Substitutions in an antibody Fv against a bacterial sulfur carrier protein

A phenylalanine between two valines, just ahead of a glycine tail, is the most distinctive residue of this site on the bacterial thiamin biosynthesis sulfur carrier protein. All structures and binding outcomes here are computed predictions, with nothing measured.

Target: MNITVNGEAKSIATMNVHDFLHSIDIDPRRVAVELNMDILPKAEYQATVLKDGDALEIVHFVGGG

Starting Fv: VH: EVQLVQSGAEVKKPGASVKVSCKASGYTYRYHVDHWVRQAPGQGLEWIGYILLAFNILTYRRKFQGRVTMTADTSTSTVYMELSSLRSEDTAVYYCARQYLSRTKVTWMAYWGQGTLVTVSS VL: DVQVTQSPSSLSASVGDRVTITCRSSQSIKDENLNDFLSWYLHKPGKAPQLLIYEASRRASGVPDRFSGSGSGTDFTLTISSLQPEDFATYYCQQMWEQPLTFGQGTKVEIK

Modelled complex:
Amino acid sequence: MNITVNGEAKSIATMNVHDFLHSIDIDPRRVAVELNMDILPKAEYQATVLKDGDALEIVHFVGGG
Amino acid sequence: EVQLVQSGAEVKKPGASVKVSCKASGYTYRYHVDHWVRQAPGQGLEWIGYILLAFNILTYRRKFQGRVTMTADTSTSTVYMELSSLRSEDTAVYYCARQYLSRTKVTWMAYWGQGTLVTVSS
Amino acid sequence: DVQVTQSPSSLSASVGDRVTITCRSSQSIKDENLNDFLSWYLHKPGKAPQLLIYEASRRASGVPDRFSGSGSGTDFTLTISSLQPEDFATYYCQQMWEQPLTFGQGTKVEIK
Repeated sequence: MNITVNGEAKSIATMNVHDFLHSIDIDPRRVAVELNMDILPKAEYQATVLKDGDALEIVHFVGGG
Repeated sequence: EVQLVQSGAEVKKPGASVKVSCKASGYTYRYHVDHWVRQAPGQGLEWIGYILLAFNILTYRRKFQGRVTMTADTSTSTVYMELSSLRSEDTAVYYCARQYLSRTKVTWMAYWGQGTLVTVSS
Repeated sequence: DVQVTQSPSSLSASVGDRVTITCRSSQSIKDENLNDFLSWYLHKPGKAPQLLIYEASRRASGVPDRFSGSGSGTDFTLTISSLQPEDFATYYCQQMWEQPLTFGQGTKVEIK
């Protein structure tokens, strides 16, 4: 499937947001995410399966452990 | 380049509240964290908390929990910190500091307001 | 909580001196990508704090190259290679590894 991550196209296998972040070496605890312009809470990362055409905005966020 | 301009000095009595404003102008980018930091006379810097409005995240240092409220008005690009039940030890210069978040790397509090002196005296 | 402790608490120096200030964190503040979550600030009375160094060793925009940061994990150093008149101030380290965000107690650099 094809998704957009921070404005760049990526081709990926079917996976949830949590597994996607780990696949690109991002610690889920140190980011904030919007999926299709909506806030995605950290508690929903594992339950949210990415779909073809999804757009992720990922920003690095420090000061939270 | 952003500029942070804070409201003017305040003199308050014990038990009152104060609301300090911090208006951003120049650069606009919605993924920013606005911190509040204070310095009491003769003391070091003390972090109070922050607001990340884009993600509806508010965090207060535990010692201020229940006395501090941080809010924002996006139409005026202004963030506010209100501190209630003021005591003499709350006399300090209060700073807002902005951290712009990055898609690729960790960032820091690079932009600071000029400070607001809050004096709490009988 | 992560505490950061500076040494010395104060020092006296002359223009042109090399100055070093240390900061020690109570635990490692380096992440898996080898980033160190430590910053250094300059603060003068009546002025806003000024970010000097971020990520332990990177100079903030507009900061003169006489300021440098080094160290990793728990032990960090700020160096001023040749002290200038405008550098007499109090310096703070800060960790951004975890909440609460904490500053060192400060190091006051005074004219000898």

Numbering runs sequentially along each chain, and binder residues are marked heavy or light. The phenylalanine is target Phe61, initially surrounded by heavy Val33, Tyr50, Leu52 and Leu101. Nearby target strands offer hydrophobic Val59 and acidic Glu34 and Glu57. Each candidate is built on the parent, meaning the best design so far.

The binder with heavy L101N is predicted to outbind the starting design, and becomes the parent. Leucine lies against target Val59 and Phe61, while asparagine meets Val59 and His60. The pose shifts, and heavy Ser102 loses its backbone hydrogen bond to target His60. New bonds from heavy Tyr29 to target Glu57 and from heavy Tyr50 to the target Val62 backbone may outweigh that loss.

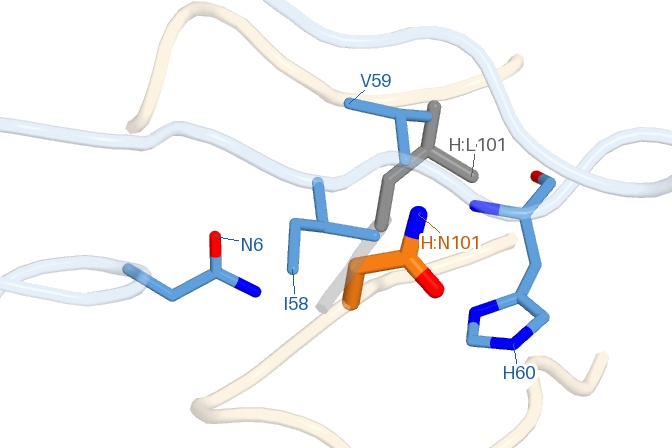
Heavy L101N near target Val59 and His60, with the old side chain gray and overlaid on the new pose, the new one orange and target residues blue. Here and below, any dashes link polar atoms that lie close in one sampled model; some don't hold up in repeat predictions, and the text doesn't count them.

With heavy V33Q in place, the binder is predicted to fall far short of the parent. Valine only grazes the target, whereas glutamine hydrogen-bonds to the target His60 backbone. However, heavy Gln99 loses its own bond to that backbone and heavy Leu52 leaves target Phe61, so in this setting glutamine seems to displace more than it adds.

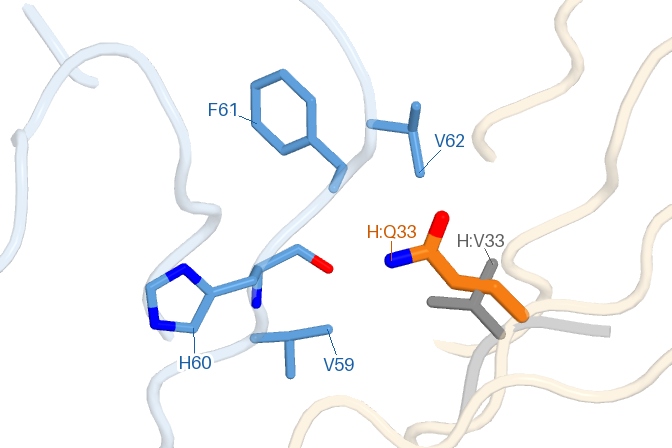
Heavy V33Q beside target Val59, His60, Phe61 and Val62.

Heavy R103T leaves the modelled binder about as sticky as the parent, and is not kept. Arginine makes a salt bridge with target Glu8 and a backbone hydrogen bond with Asn6; threonine simply rests against Asn6. A new bond between heavy Thr104 and target His60 may compensate.

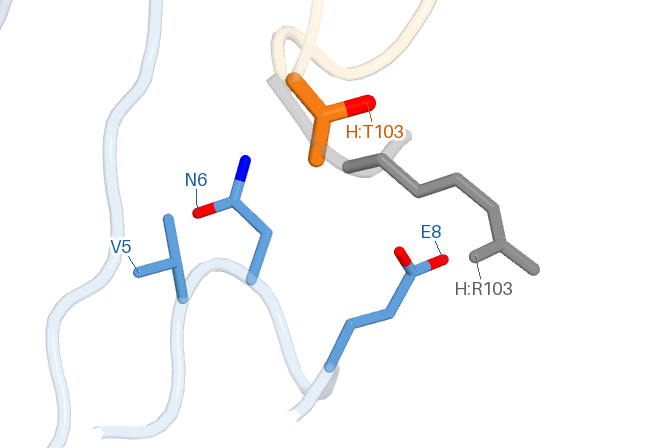
Heavy R103T beside target Asn6 and Glu8.

The predicted outcome of light E32Y is no real change, so the parent stays. A glutamate close to the like charge of target Asp27 gives way to a tyrosine hydrogen-bonded to target His22. That looks helpful, but heavy Arg103 loses its bond to target Asn6, perhaps cancelling the benefit.

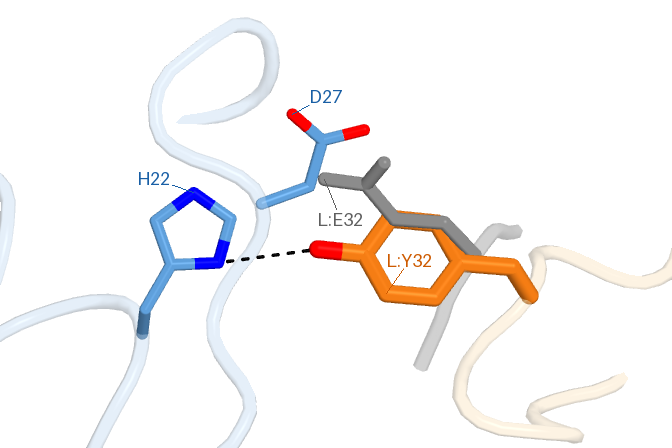
Light E32Y with target His22 and Asp27.

There is reason to expect that heavy V33Q + heavy A54Y + light Q99E makes binding weaker. Heavy Gln33 reaches target Phe61 and the Val62 backbone, and heavy Tyr54 engages target Glu34 and Ile39, which alanine hardly reaches. Light Glu99 bonds to the backbone of target Gly64, where glutamine bonds to that of Val62. The pose shifts, and target Glu34 loses its salt bridge with heavy Arg30 and its packing with heavy Tyr31. No single substitution can be blamed.

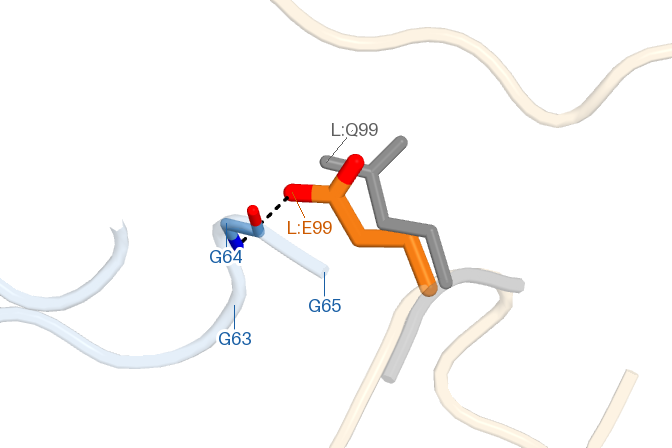
Light Q99E by target Gly63, Gly64 and Gly65, with the old binder overlaid on the new pose.

Light W97E renders the binder less potent in the predictions. Tryptophan lies against target Arg30; glutamate keeps the backbone hydrogen bond there and trades the packing for a salt bridge. A broad ring against arginine is plausibly worth more than a charge pair competing with water.

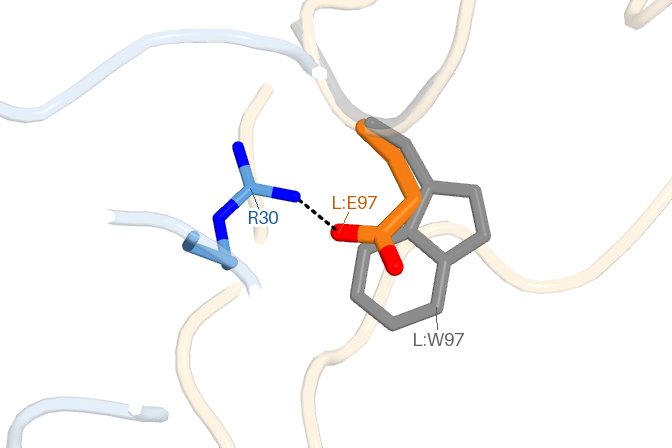
Light W97E next to target Arg30.

The binder with heavy F55Y is predicted to underperform the parent by a wide margin. Phenylalanine covers target Ala32, Val33, Glu34, Ile39 and Val59, but tyrosine retains only Ala32 and Ile39. The added hydroxyl probably cannot be accommodated on this snug, largely nonpolar patch.

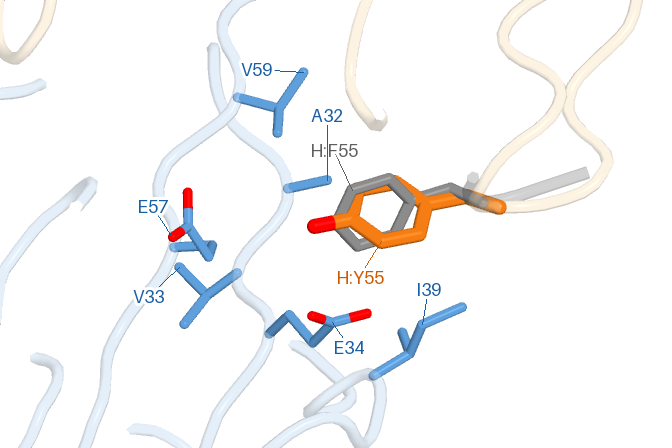
Heavy F55Y among target Ala32, Val33, Glu34, Ile39 and Val59.

With heavy R30G in place, computed binding matches the parent, which is retained. The salt bridge to target Glu34 disappears and glycine makes no lasting contact, while heavy Tyr29 picks up target Asn6 and Gly7. Either the bridge matters little or those contacts replace it.

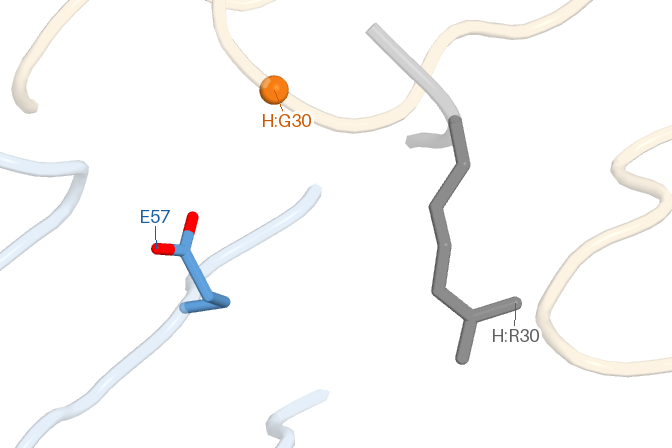
Heavy R30G near target Glu57, with the old binder overlaid on the new pose.

Heavy Y50I makes the modelled binder no more or less sticky, and is not carried forward. Tyrosine touches target Val62 and bonds to its backbone, whereas isoleucine sits against Phe61. Heavy Trp108 gains contact with target His60 through Val62, possibly making up for the missing hydroxyl.

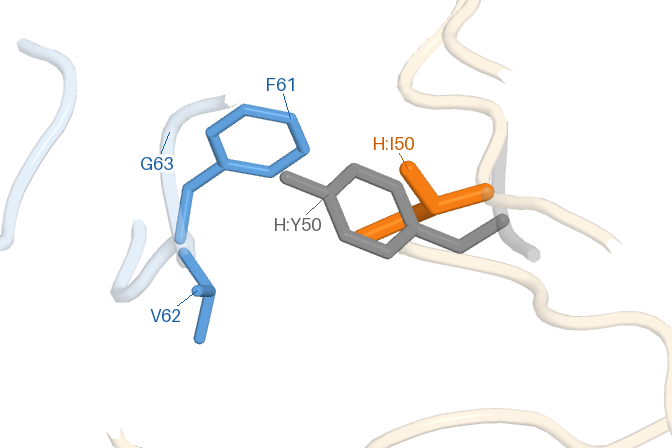
Heavy Y50I beside target Phe61, Val62 and Gly63.

The computed outcome of heavy I57V + N101L + K105P is a loss of engagement. Shortening heavy Ile57 removes its contact with target Phe61. Heavy Leu101 keeps target Val59 but not His60, which heavy Pro105 now touches where lysine had no steady partner. The pose shifts and heavy Leu52 also leaves target Phe61, so thinner coverage of that ring may be the cost, though the substitutions are not separated.

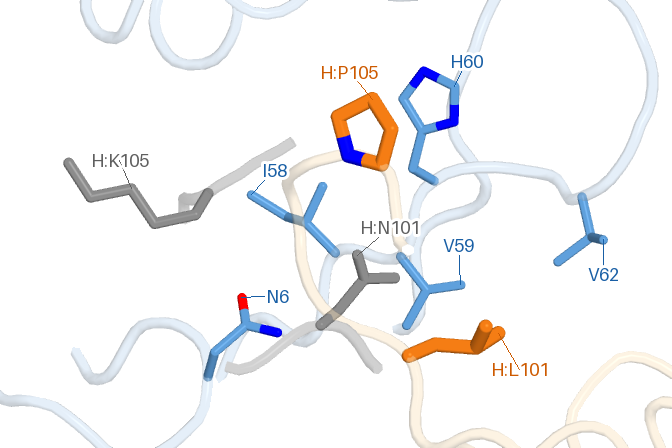
Heavy N101L + K105P near target Val59, His60 and Val62.

Heavy V33Q + N101L + R103T can be expected to strengthen binding, and this candidate becomes the parent. In a shifted pose, heavy Gln33 replaces valine's glancing contact with packing on target Phe61 and a bond to the Val62 backbone. Heavy Leu101 trades target His60 for Phe61 while keeping Val59, and heavy Thr103 rests on target Asn6 without the Glu8 bridge. Heavy Tyr50 now meets target Phe61 and bonds to the Gly63 backbone. Each substitution has already appeared in a neutral or losing candidate, which suggests that their value depends on their neighbours and the pose.

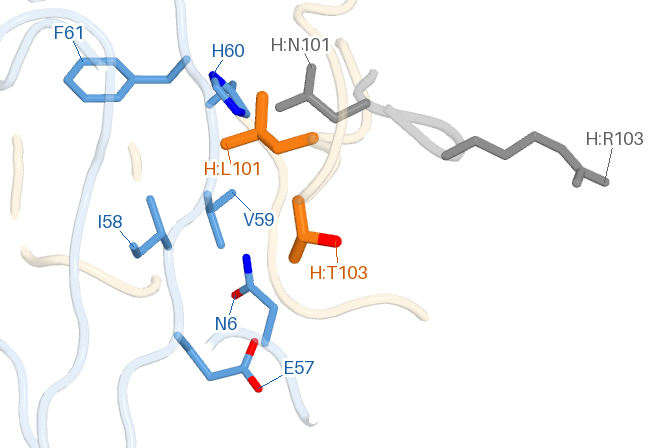
Heavy N101L + R103T near target Asn6, Val59 and Phe61, with the old binder overlaid on the new pose.

Heavy Y31H renders the binder far less potent in the predictions. Histidine keeps the hydrogen bond to target Glu34 and the contact with Val59, but leans on Glu57 instead of Glu34. Heavy Tyr50 also comes off target Phe61. The hydrogen bond alone seems insufficient without the larger ring's fit.

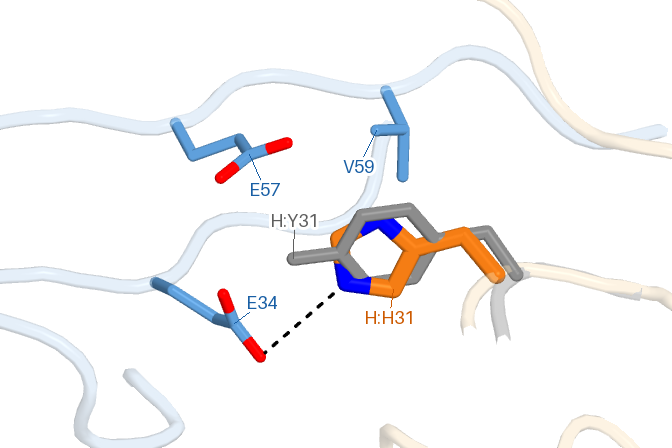
Heavy Y31H with target Glu34, Glu57 and Val59.

The binder with heavy Q33W is predicted to do far worse than the parent. Glutamine contacts both target Phe61 and the Val62 backbone, but the tryptophan variant cannot be placed reliably, so contacts cannot explain the result. Excess bulk is a reasonable guess.

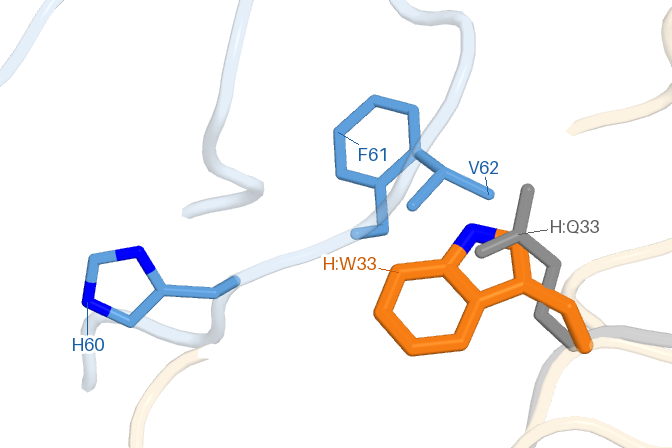
Heavy Q33W laid onto the parent's pose near target His60, Phe61 and Val62.

With heavy T103K in place, the binder is predicted to outperform the parent, and replaces it. Threonine touches only target Asn6. Lysine keeps that contact and adds a backbone hydrogen bond there, packing against target Val59 and a salt bridge with Glu57. Its long hydrocarbon stem and charged tip appear to suit this mixed surface. Charge may not be the whole reason, since arginine and threonine tie in the earlier pose.

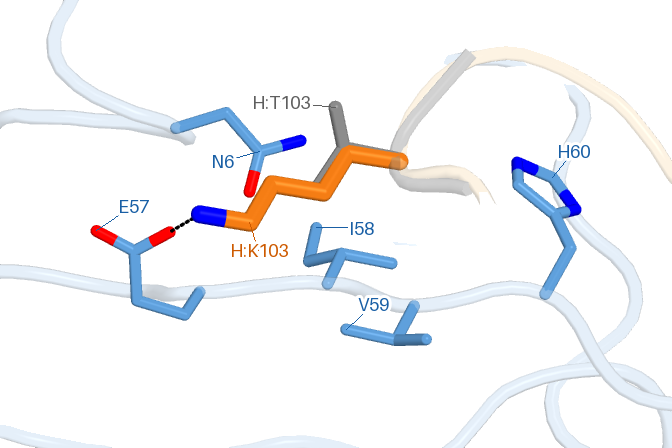
Heavy T103K among target Asn6, Glu57 and Val59.

Heavy Y50R makes the modelled binder much less sticky. Tyrosine lies against target Phe61 and Gly63 and bonds to the Gly63 backbone, while arginine merely brushes Phe61 and Val62. Heavy Gln33 loses both its contacts too. Given that isoleucine is tolerated in an earlier parent, a flexible charged group probably suits this nonpolar corner poorly.

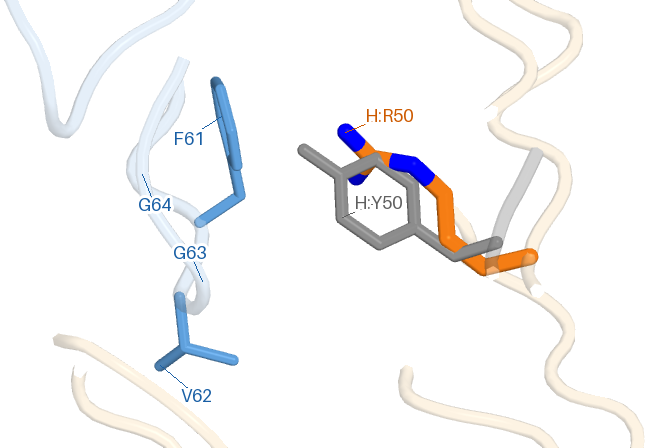
Heavy Y50R beside target Phe61, Val62 and Gly63.

The predicted outcome of heavy Y31D is weaker engagement. Aspartate still touches target Val59 but loses tyrosine's hydrogen bond and packing with Glu34. As with histidine, the smaller side chain likely fits less well, and this one also brings negative charge toward an acidic patch.

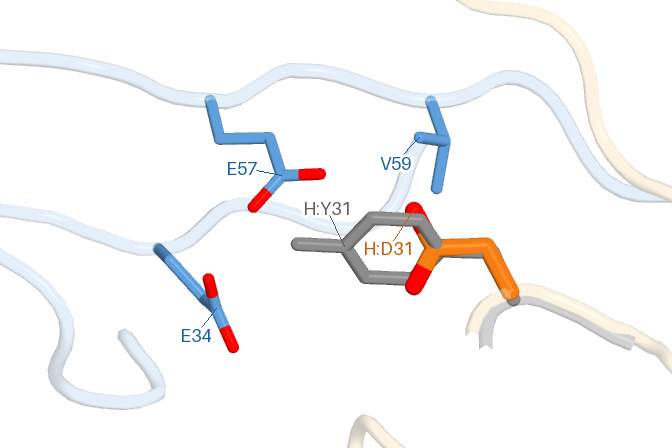
Heavy Y31D with target Glu34, Glu57 and Val59.

The best design overall is the heavy T103K candidate. It differs from the start only by heavy V33Q + R103K, because heavy position 101 has returned to leucine. It is predicted to bind far better than the starting Fv, with moderate confidence in the modelled interface.

Final Fv: VH: EVQLVQSGAEVKKPGASVKVSCKASGYTYRYHQDHWVRQAPGQGLEWIGYILLAFNILTYRRKFQGRVTMTADTSTSTVYMELSSLRSEDTAVYYCARQYLSKTKVTWMAYWGQGTLVTVSS VL: DVQVTQSPSSLSASVGDRVTITCRSSQSIKDENLNDFLSWYLHKPGKAPQLLIYEASRRASGVPDRFSGSGSGTDFTLTISSLQPEDFATYYCQQMWEQPLTFGQGTKVEIK

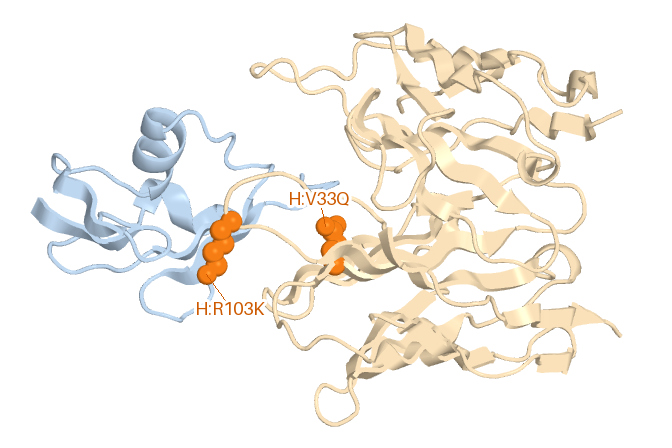
The whole final complex, with the target pale blue, the binder pale orange and heavy Gln33 and Lys103 as orange spheres.

The predictions favor a binder that surrounds target Phe61 with uncharged side chains: heavy Tyr50, Leu52, Ile57 and Leu101, plus heavy Gln33 where the pose lets it also reach the target Val62 backbone. On the strands they favor heavy Phe55 over the nonpolar patch, heavy Tyr31 against target Glu34 and Val59, and heavy Lys103 reaching target Glu57. Light Trp97 is preferred over an acid against target Arg30, whereas the heavy Arg30 salt bridge looks replaceable. They disfavor a hydroxyl on heavy Phe55, smaller polar residues at heavy 31, tryptophan at heavy 33 and arginine at heavy 50.